The target is a 4-hydroxybenzoyl-CoA thioesterase from Planctomycetota, and the binder is a 113-residue nanobody. All structures and binding outcomes here are predictions, with no affinity measurements behind them.

Target sequence: MSCTFKTTRRVEFHETDMAGIVHFANFYKYMEQAEHEYFRSLGLTIVDKQADGSIIGWPRVSAQCSFESPAYYGDLLEIRLNIERIGVKSLTMEYDLWRGKTKIARGRMKTVCCQFTHGSPMQSIAIPEWMLLKFEASMDQAE

Starting nanobody: EVQLVESGGGVVQPGGSLRLSCVASRIIFSLISMAWYRQTPGNQRDWLATIGPLGGSLYADSVKGRFTVSRDNAKNTVYLQMNSLRPEDTALYYCRDKKYKYWGQGTLVTVSS

Predicted structure:
Amino acid sequence: MSCTFKTTRRVEFHETDMAGIVHFANFYKYMEQAEHEYFRSLGLTIVDKQADGSIIGWPRVSAQCSFESPAYYGDLLEIRLNIERIGVKSLTMEYDLWRGKTKIARGRMKTVCCQFTHGSPMQSIAIPEWMLLKFEASMDQAE
Amino acid sequence: EVQLVESGGGVVQPGGSLRLSCVASRIIFSLISMAWYRQTPGNQRDWLATIGPLGGSLYADSVKGRFTVSRDNAKNTVYLQMNSLRPEDTALYYCRDKKYKYWGQGTLVTVSS
Repeated sequence: MSCTFKTTRRVEFHETDMAGIVHFANFYKYMEQAEHEYFRSLGLTIVDKQADGSIIGWPRVSAQCSFESPAYYGDLLEIRLNIERIGVKSLTMEYDLWRGKTKIARGRMKTVCCQFTHGSPMQSIAIPEWMLLKFEASMDQAE
Repeated sequence: EVQLVESGGGVVQPGGSLRLSCVASRIIFSLISMAWYRQTPGNQRDWLATIGPLGGSLYADSVKGRFTVSRDNAKNTVYLQMNSLRPEDTALYYCRDKKYKYWGQGTLVTVSS
């Protein structure tokens, strides 16, 4: 199956328990790493300072992960990211984590495009067109 | 249901130009990104260009500088201006809406000497 973006991560000792099995919470860190690498591959950042001093950011509003097989110390995980949906103000991303042909986990995160202005509450905004075009084009160029 | 109708295909000599049109119906066209693709027999569809609701555009490297995407929101129409055409540009050309992901029927472009 094609995916919008993929990367790898080697499981390190501090991410595992006494049996060498990755603690479930670290899968959220793996998905976050993939998200940040994806943004960087498009020339974007998850915290983008505007000329007027405001910041465009992407707070998460939901996150979930299902665990199918254990991951062990020293495993090389392939993390496949797909954009499930581009909303007016939101992105929903799916993650599939593999060790070779073994499915390890599946995750889903929803994030919202927000503008932060000093001294004002955070406000959700429509995804700027220049970002929207990059997300849409990357989906057209999926592997 | 969304309907997309491509037109403007034809036969042209190398170095020539064509302008493709795609008329969209039953969508809020002014709010949706539109894209152009092409396909040769036995291959998957290749993305060429995307144009956003506000007129910003992106191009695949293979067509950058030769193709220009544009839109006329009053006519619910997206265009692909193709210049400096080459034999390898011979393909069936499709438009696609980027929100509902419908495809048109395609219009054939043949570049031959």

Numbering is sequential along each chain, without an antibody numbering scheme. The nanobody sits against a helix near the target's C-terminus and the tail that follows it. In CDR2, the backbones of L54 and G56 hydrogen-bond to target E129, T50 rests on L133, and L58 lies against L133 and K134. S33 in CDR1 hydrogen-bonds to target E136. K98 in CDR3 packs against E136 and forms a salt bridge with D140. From the framework, Y37 hydrogen-bonds to target D140, and W47 covers A137 and D140.

Each variant is built on and compared with the best design so far, the incumbent.

## Variant 1: K98M

Methionine replaces the binder lysine that leans on target E136 and pairs with D140. This is predicted to strengthen binding, and K98M is kept.

M98 still packs on E136, while binder R96 takes over the salt bridge to D140 and K101 meets target M139. Binder Y37 and W47 lose contact with D140. Position 98 may need only a long aliphatic chain when another residue can supply the charge.

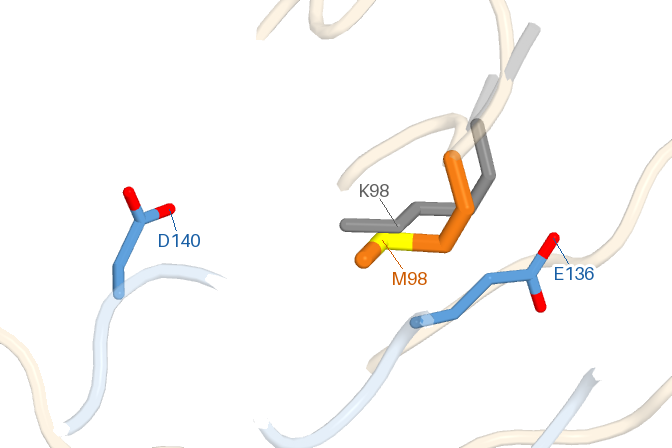
K98M beside target E136 and D140, with the old side chain gray, the new one orange and target residues blue. Throughout, dashed lines are the polar contacts of just the one model drawn; the description keeps to bonds found in a majority of the models.

## Variant 2: P53S

Binder P53, in CDR2, only grazes target E129. With serine there, predicted binding is essentially unchanged, and the incumbent stays.

S53 gains a backbone hydrogen bond to E129, plausibly through the amide hydrogen that proline lacks. Greater loop flexibility may offset that benefit.

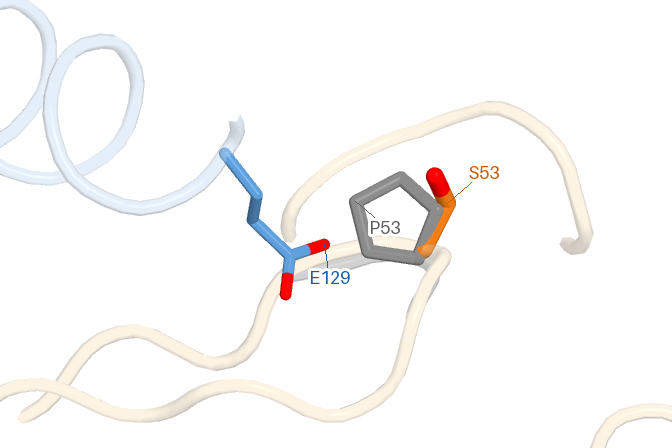
P53S next to target E129.

## Variant 3: K101F

The CDR3 lysine lying against target M139 becomes phenylalanine. The result is a predicted gain, and K101F joins K98M in the incumbent.

F101 also packs on M139, and an aromatic ring probably suits that nonpolar side chain better than lysine does. Binder framework residues Q44, R45 and W47 also gain hydrogen bonds to target Q141, suggesting that the tail settles differently.

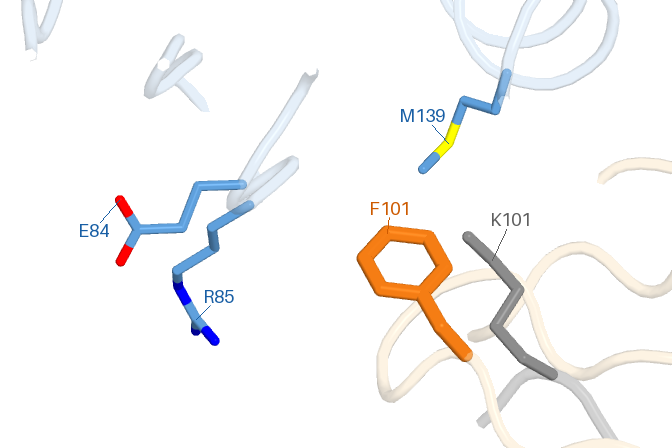
K101F with target E84, R85 and M139.

## Variant 4: T50N/G52N

In the incumbent, T50 packs on target L133 and E136, and G52 lightly brushes E129 and L133. Making both asparagine is predicted to weaken binding greatly.

No reliable bound arrangement emerges. Polar amides may fit poorly against the leucine, but the two effects cannot be separated.

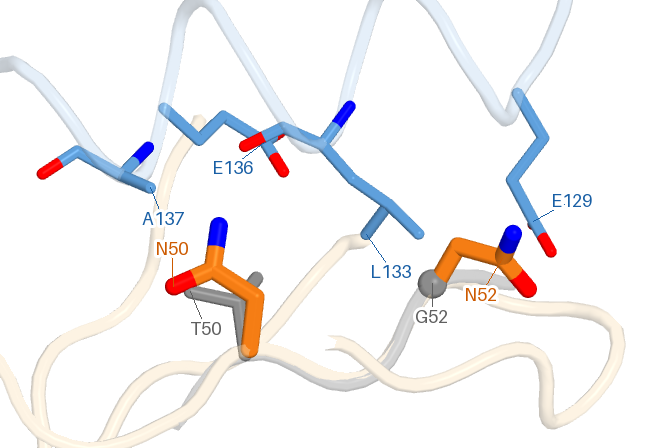
T50N/G52N overlaid on the incumbent's pose, with target E129, L133, E136 and A137.

## Variant 5: S33N

Asparagine replaces the CDR1 serine that hydrogen-bonds to target E136. A large predicted loss follows.

The nanobody can no longer be placed with confidence. Asparagine can donate hydrogen bonds too, so its extra size or different geometry is the likely problem.

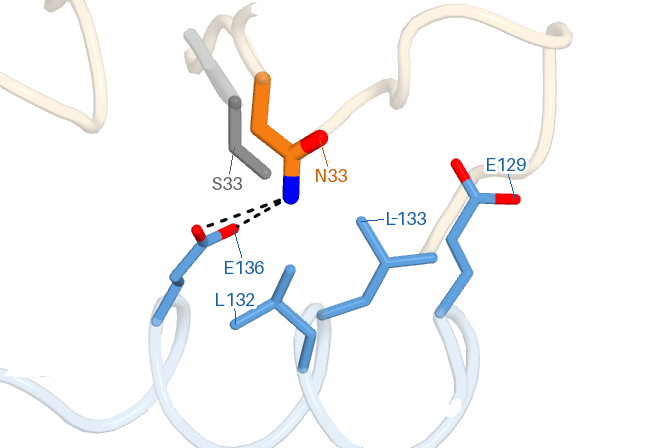
S33N among target E129, L132, L133 and E136.

## Variant 6: P53I/S57G

Binder P53 skims target E129 and L132, and S57 skims L133. Isoleucine and glycine in their places are predicted to weaken binding sharply.

The bound position becomes uncertain. Losing a proline while adding a glycine could loosen CDR2, though either replacement might be responsible.

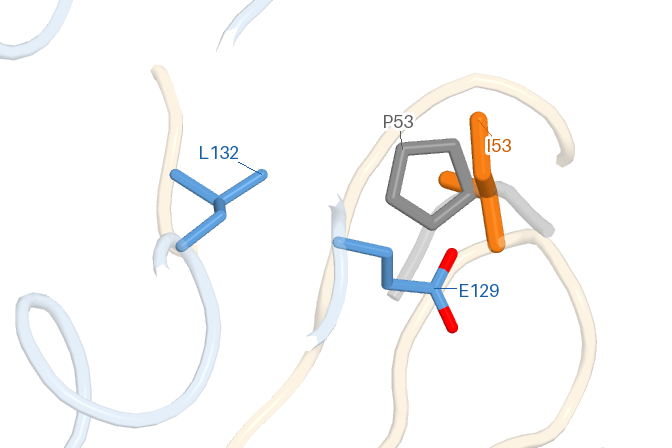
P53I near target E129 and L132.

## Variant 7: L58N

Binder L58 rests on target L133 and K134. Exchanging it for asparagine brings a large predicted loss.

N58 makes only glancing contact with L133 and A137. Although similar in size to leucine, its polar amide is probably a poor cover for L133 and the aliphatic stem of K134.

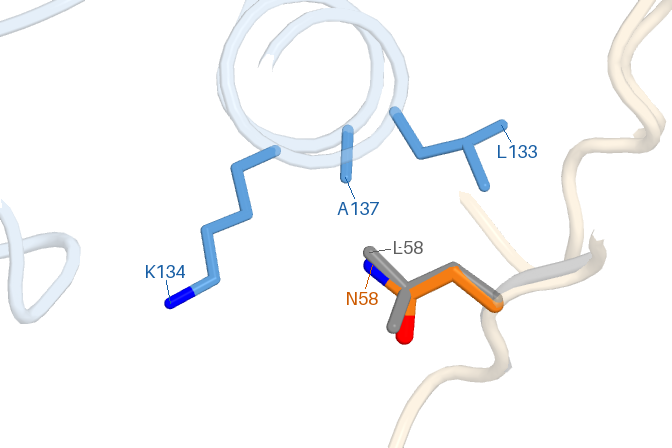
L58N with target L133, K134 and A137.

## Variant 8: G52T

Threonine adds a branched side chain where binder G52 just reaches target E129 and L133. Predicted binding weakens greatly.

No dependable pose is found. The glycine's sparse contacts need not mean spare room: it may let CDR2 approach the helix closely, or adopt a backbone shape that other residues resist.

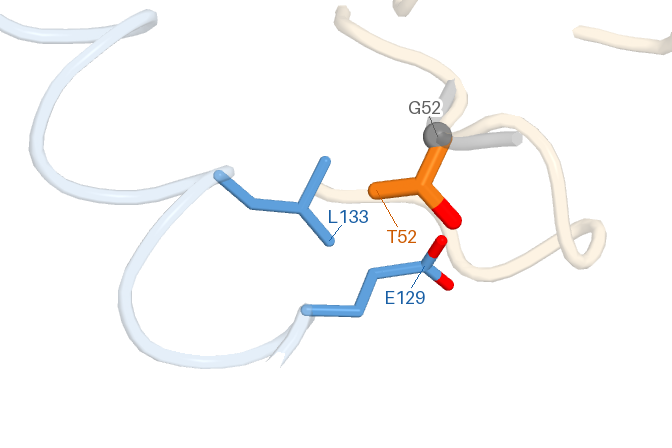
G52T laid onto the incumbent's pose, beside target E129 and L133.

## Variant 9: G52K

The same glycine, at the edge of target E129 and L133, becomes lysine. The predicted loss is large.

The complex has no well-defined arrangement. Lysine could in principle pair with E129, but fitting a side chain here seems to matter more than complementing that charge.

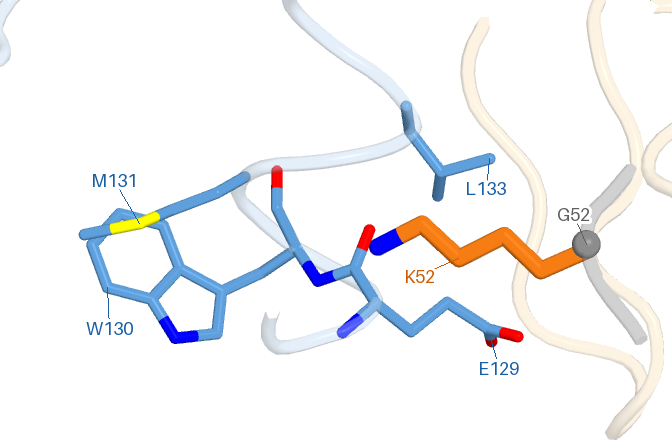
G52K superimposed on the incumbent's pose, with target E129, W130, M131 and L133.

## Variant 10: S57R

Arginine replaces binder S57, which has only marginal contact with target L133. This is predicted to weaken binding severely.

The model cannot settle on a pose. A bulky cation might disturb CDR2, but the serine's slight contact does not explain the result.

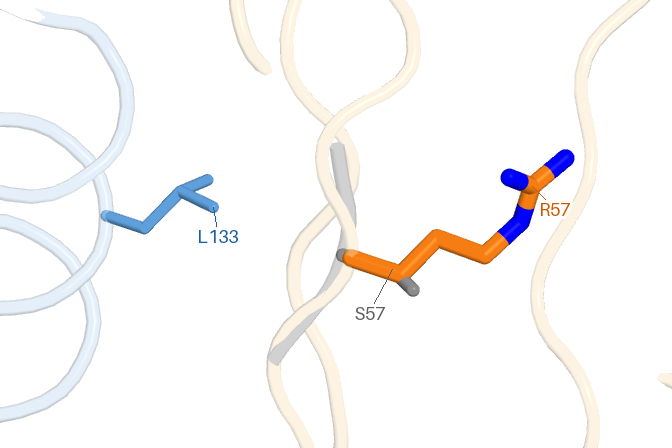
S57R in the incumbent's pose, near target L133.

## Variant 11: L31A/I51F

L31 in CDR1 has no consistent target contact, and I51 in CDR2 scarcely reaches target L133. Together, alanine and phenylalanine are predicted to strengthen binding, and both are carried forward.

Neither new residue steadily touches the target. However, binder P53 now packs on E129 and L132, and Q44 hydrogen-bonds to target E143. The effect is probably indirect, perhaps a reseating of the loops, and cannot be assigned to either replacement alone.

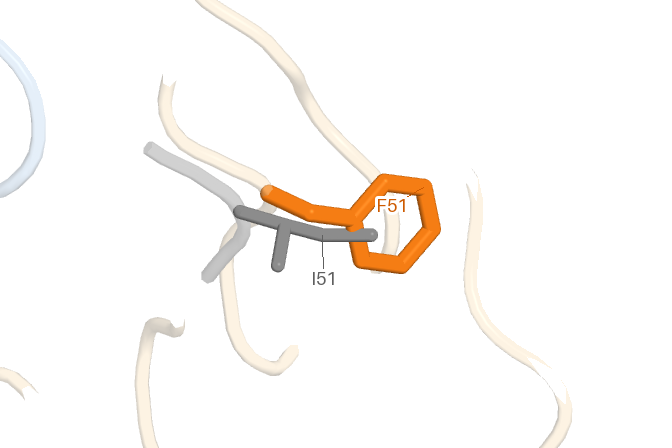
I51F, with no target residue close enough to be drawn.

## Variant 12: S33D

The binder serine that hydrogen-bonds to target E136 becomes aspartate. The outcome is a large predicted loss.

No trustworthy pose remains. Aspartate could repel E136, but neutral asparagine also fares badly, so the common cause is more likely the loss of a small, well-placed hydroxyl.

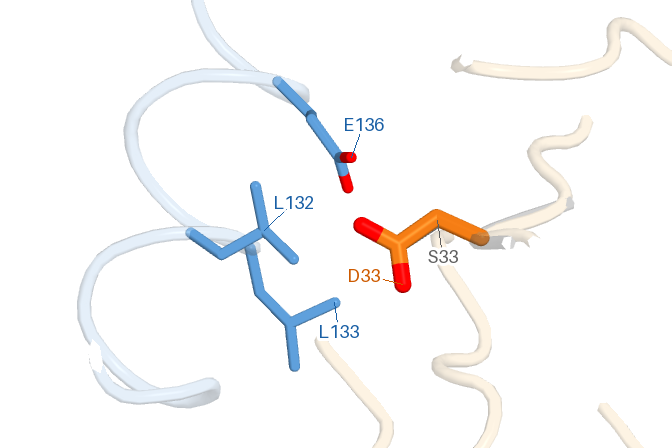
S33D overlaid on the incumbent's pose, with target L132, L133 and E136.

## Variant 13: G52N/F101Y

Asparagine replaces binder G52, beside target E129 and L133, and tyrosine replaces F101, which packs on M139. The pair is predicted to weaken binding greatly.

The nanobody's placement is unresolved. Given the other results at position 52, G52N could account for this, leaving tyrosine's own effect unknown.

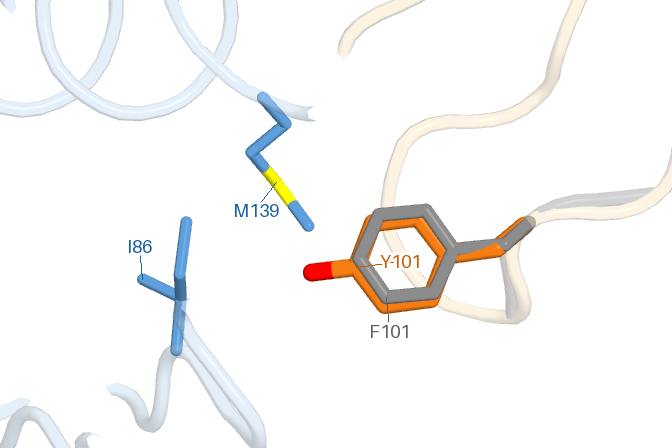
F101Y laid onto the incumbent's pose, with target I86 and M139.

## Variant 14: G52D/R96Y

Binder G52, bordering target E129 and L133, becomes aspartate, while R96, the salt-bridge partner of D140, becomes tyrosine. A large predicted loss results.

No convincing complex forms in the model. Aspartate may crowd the helix and tyrosine cannot make the salt bridge, so either could contribute.

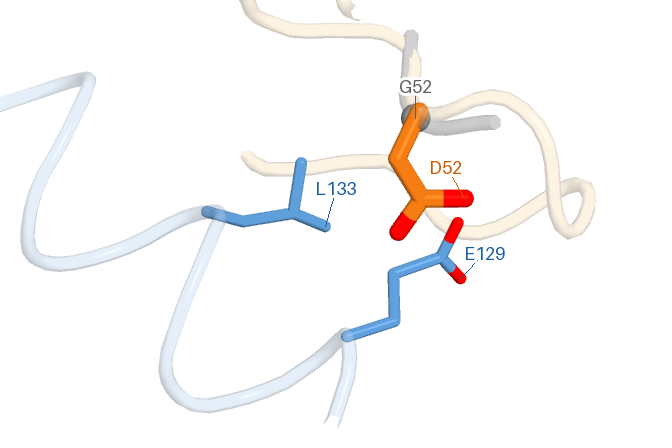
G52D on the incumbent's pose, beside target E129 and L133.

## Variant 15: G52Y

Tyrosine takes the place of the glycine that brushes target E129 and L133. It is predicted to weaken binding drastically.

The pose is again undefined. Branched, charged and aromatic single replacements all fare alike here, which points to a need for glycine's size or backbone freedom.

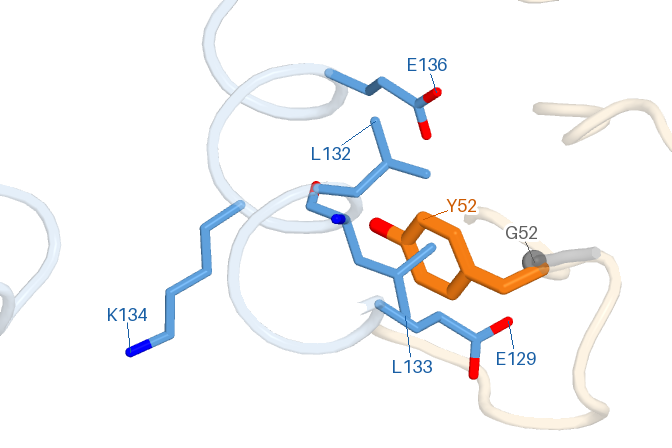
G52Y superimposed on the incumbent's pose, with target E129, L132, L133, K134 and E136.

## Variant 16: L54F

Binder L54 packs on target E129 and hydrogen-bonds to it through the backbone. Phenylalanine leaves predicted binding about level, so the incumbent keeps leucine.

F54 preserves both interactions, although the distant bond from binder Q44 to target E143 disappears. The backbone bond needs no particular side chain, and either hydrophobic residue seems adequate for packing.

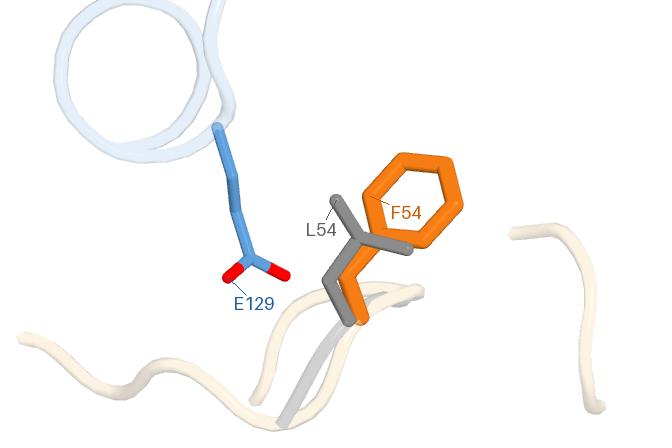
L54F against target E129.

## Variant 17: P53Q/S57P

P53 now packs on target E129 and L132, while S57 remains at the fringe of L133. Replacing them with glutamine and proline gives a large predicted loss.

No pose can be assigned confidently. Proline at 57 could distort CDR2 and glutamine could disrupt the packing, but neither is tested alone.

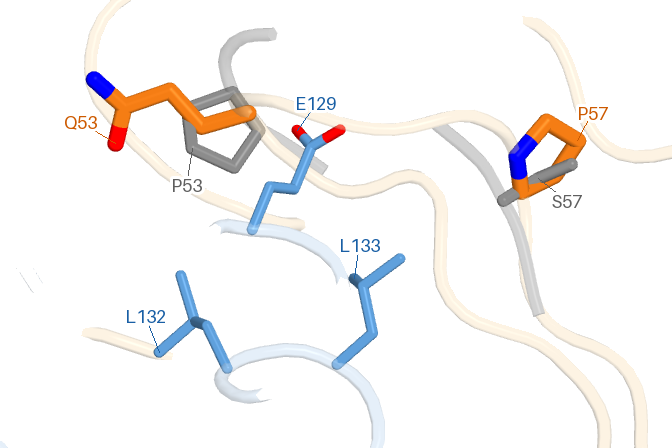
P53Q/S57P overlaid on the incumbent's pose, with target E129, L132 and L133.

## Variant 18: G55D/S57G

Aspartate replaces binder G55, whose backbone hydrogen-bonds to target E129, and glycine replaces S57, next to L133. This is predicted to weaken binding greatly.

The binding mode is left uncertain. Aspartate may repel E129 or strain the turn, yet every variant altering S57 also suffers, so the cause remains ambiguous.

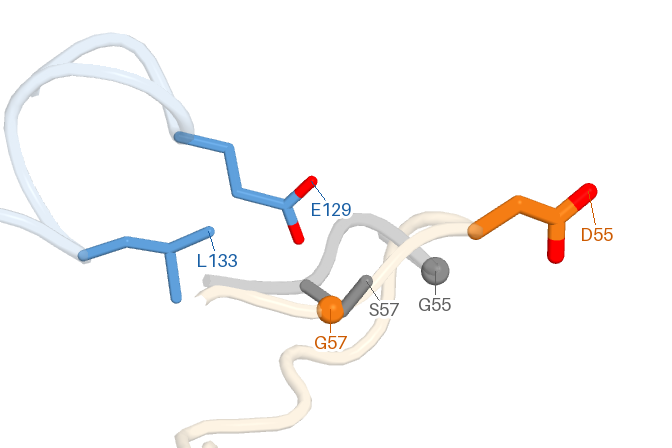
G55D/S57G laid onto the incumbent's pose, with target E129 and L133.

## The resulting design

The best design is variant 11, carrying L31A/I51F/K98M/K101F. It shows a large predicted gain over the start, with a confidently modelled interface.

Final sequence: EVQLVESGGGVVQPGGSLRLSCVASRIIFSAISMAWYRQTPGNQRDWLATFGPLGGSLYADSVKGRFTVSRDNAKNTVYLQMNSLRPEDTALYYCRDMKYFYWGQGTLVTVSS

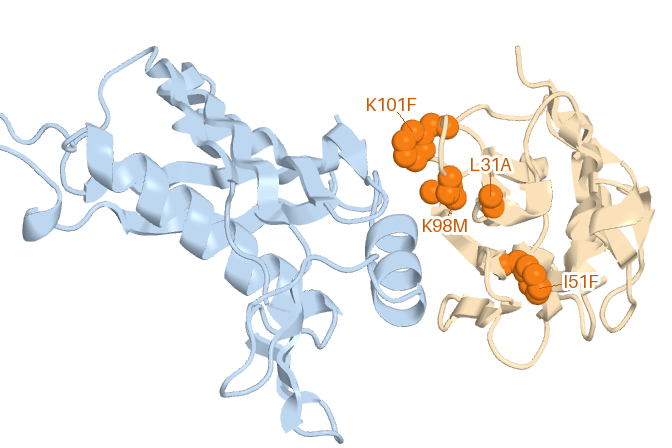
The final complex, with the target pale blue, the binder pale orange and the side chains changed from the start as orange spheres.

## What this target wants

Along the target helix, the predictions favor a close-fitting CDR2 whose backbone at 54 to 56 hydrogen-bonds to E129. They favor glycine at binder position 52, a hydrophobic leucine at 58 over L133 and K134, and a small serine at 33 facing E136. T50 and P53 complete the packing in the best design, with serine tolerated at 53 and phenylalanine at 54.

Toward the tail, they favor nonpolar M98 against target E136 and aromatic F101 against M139. Binder R96 supplies the positive charge for D140, and framework residues Q44, R45 and W47 hydrogen-bond to the tail around Q141. The A31/F51 pair appears to help without steady contact.

The predictions argue against adding a side chain at 52, putting asparagine or aspartate at 33, making 58 polar, or disturbing S57. Although the site is acidic, extra positive charge at 52 or 57 is predicted to weaken binding, so fit appears to come before charge.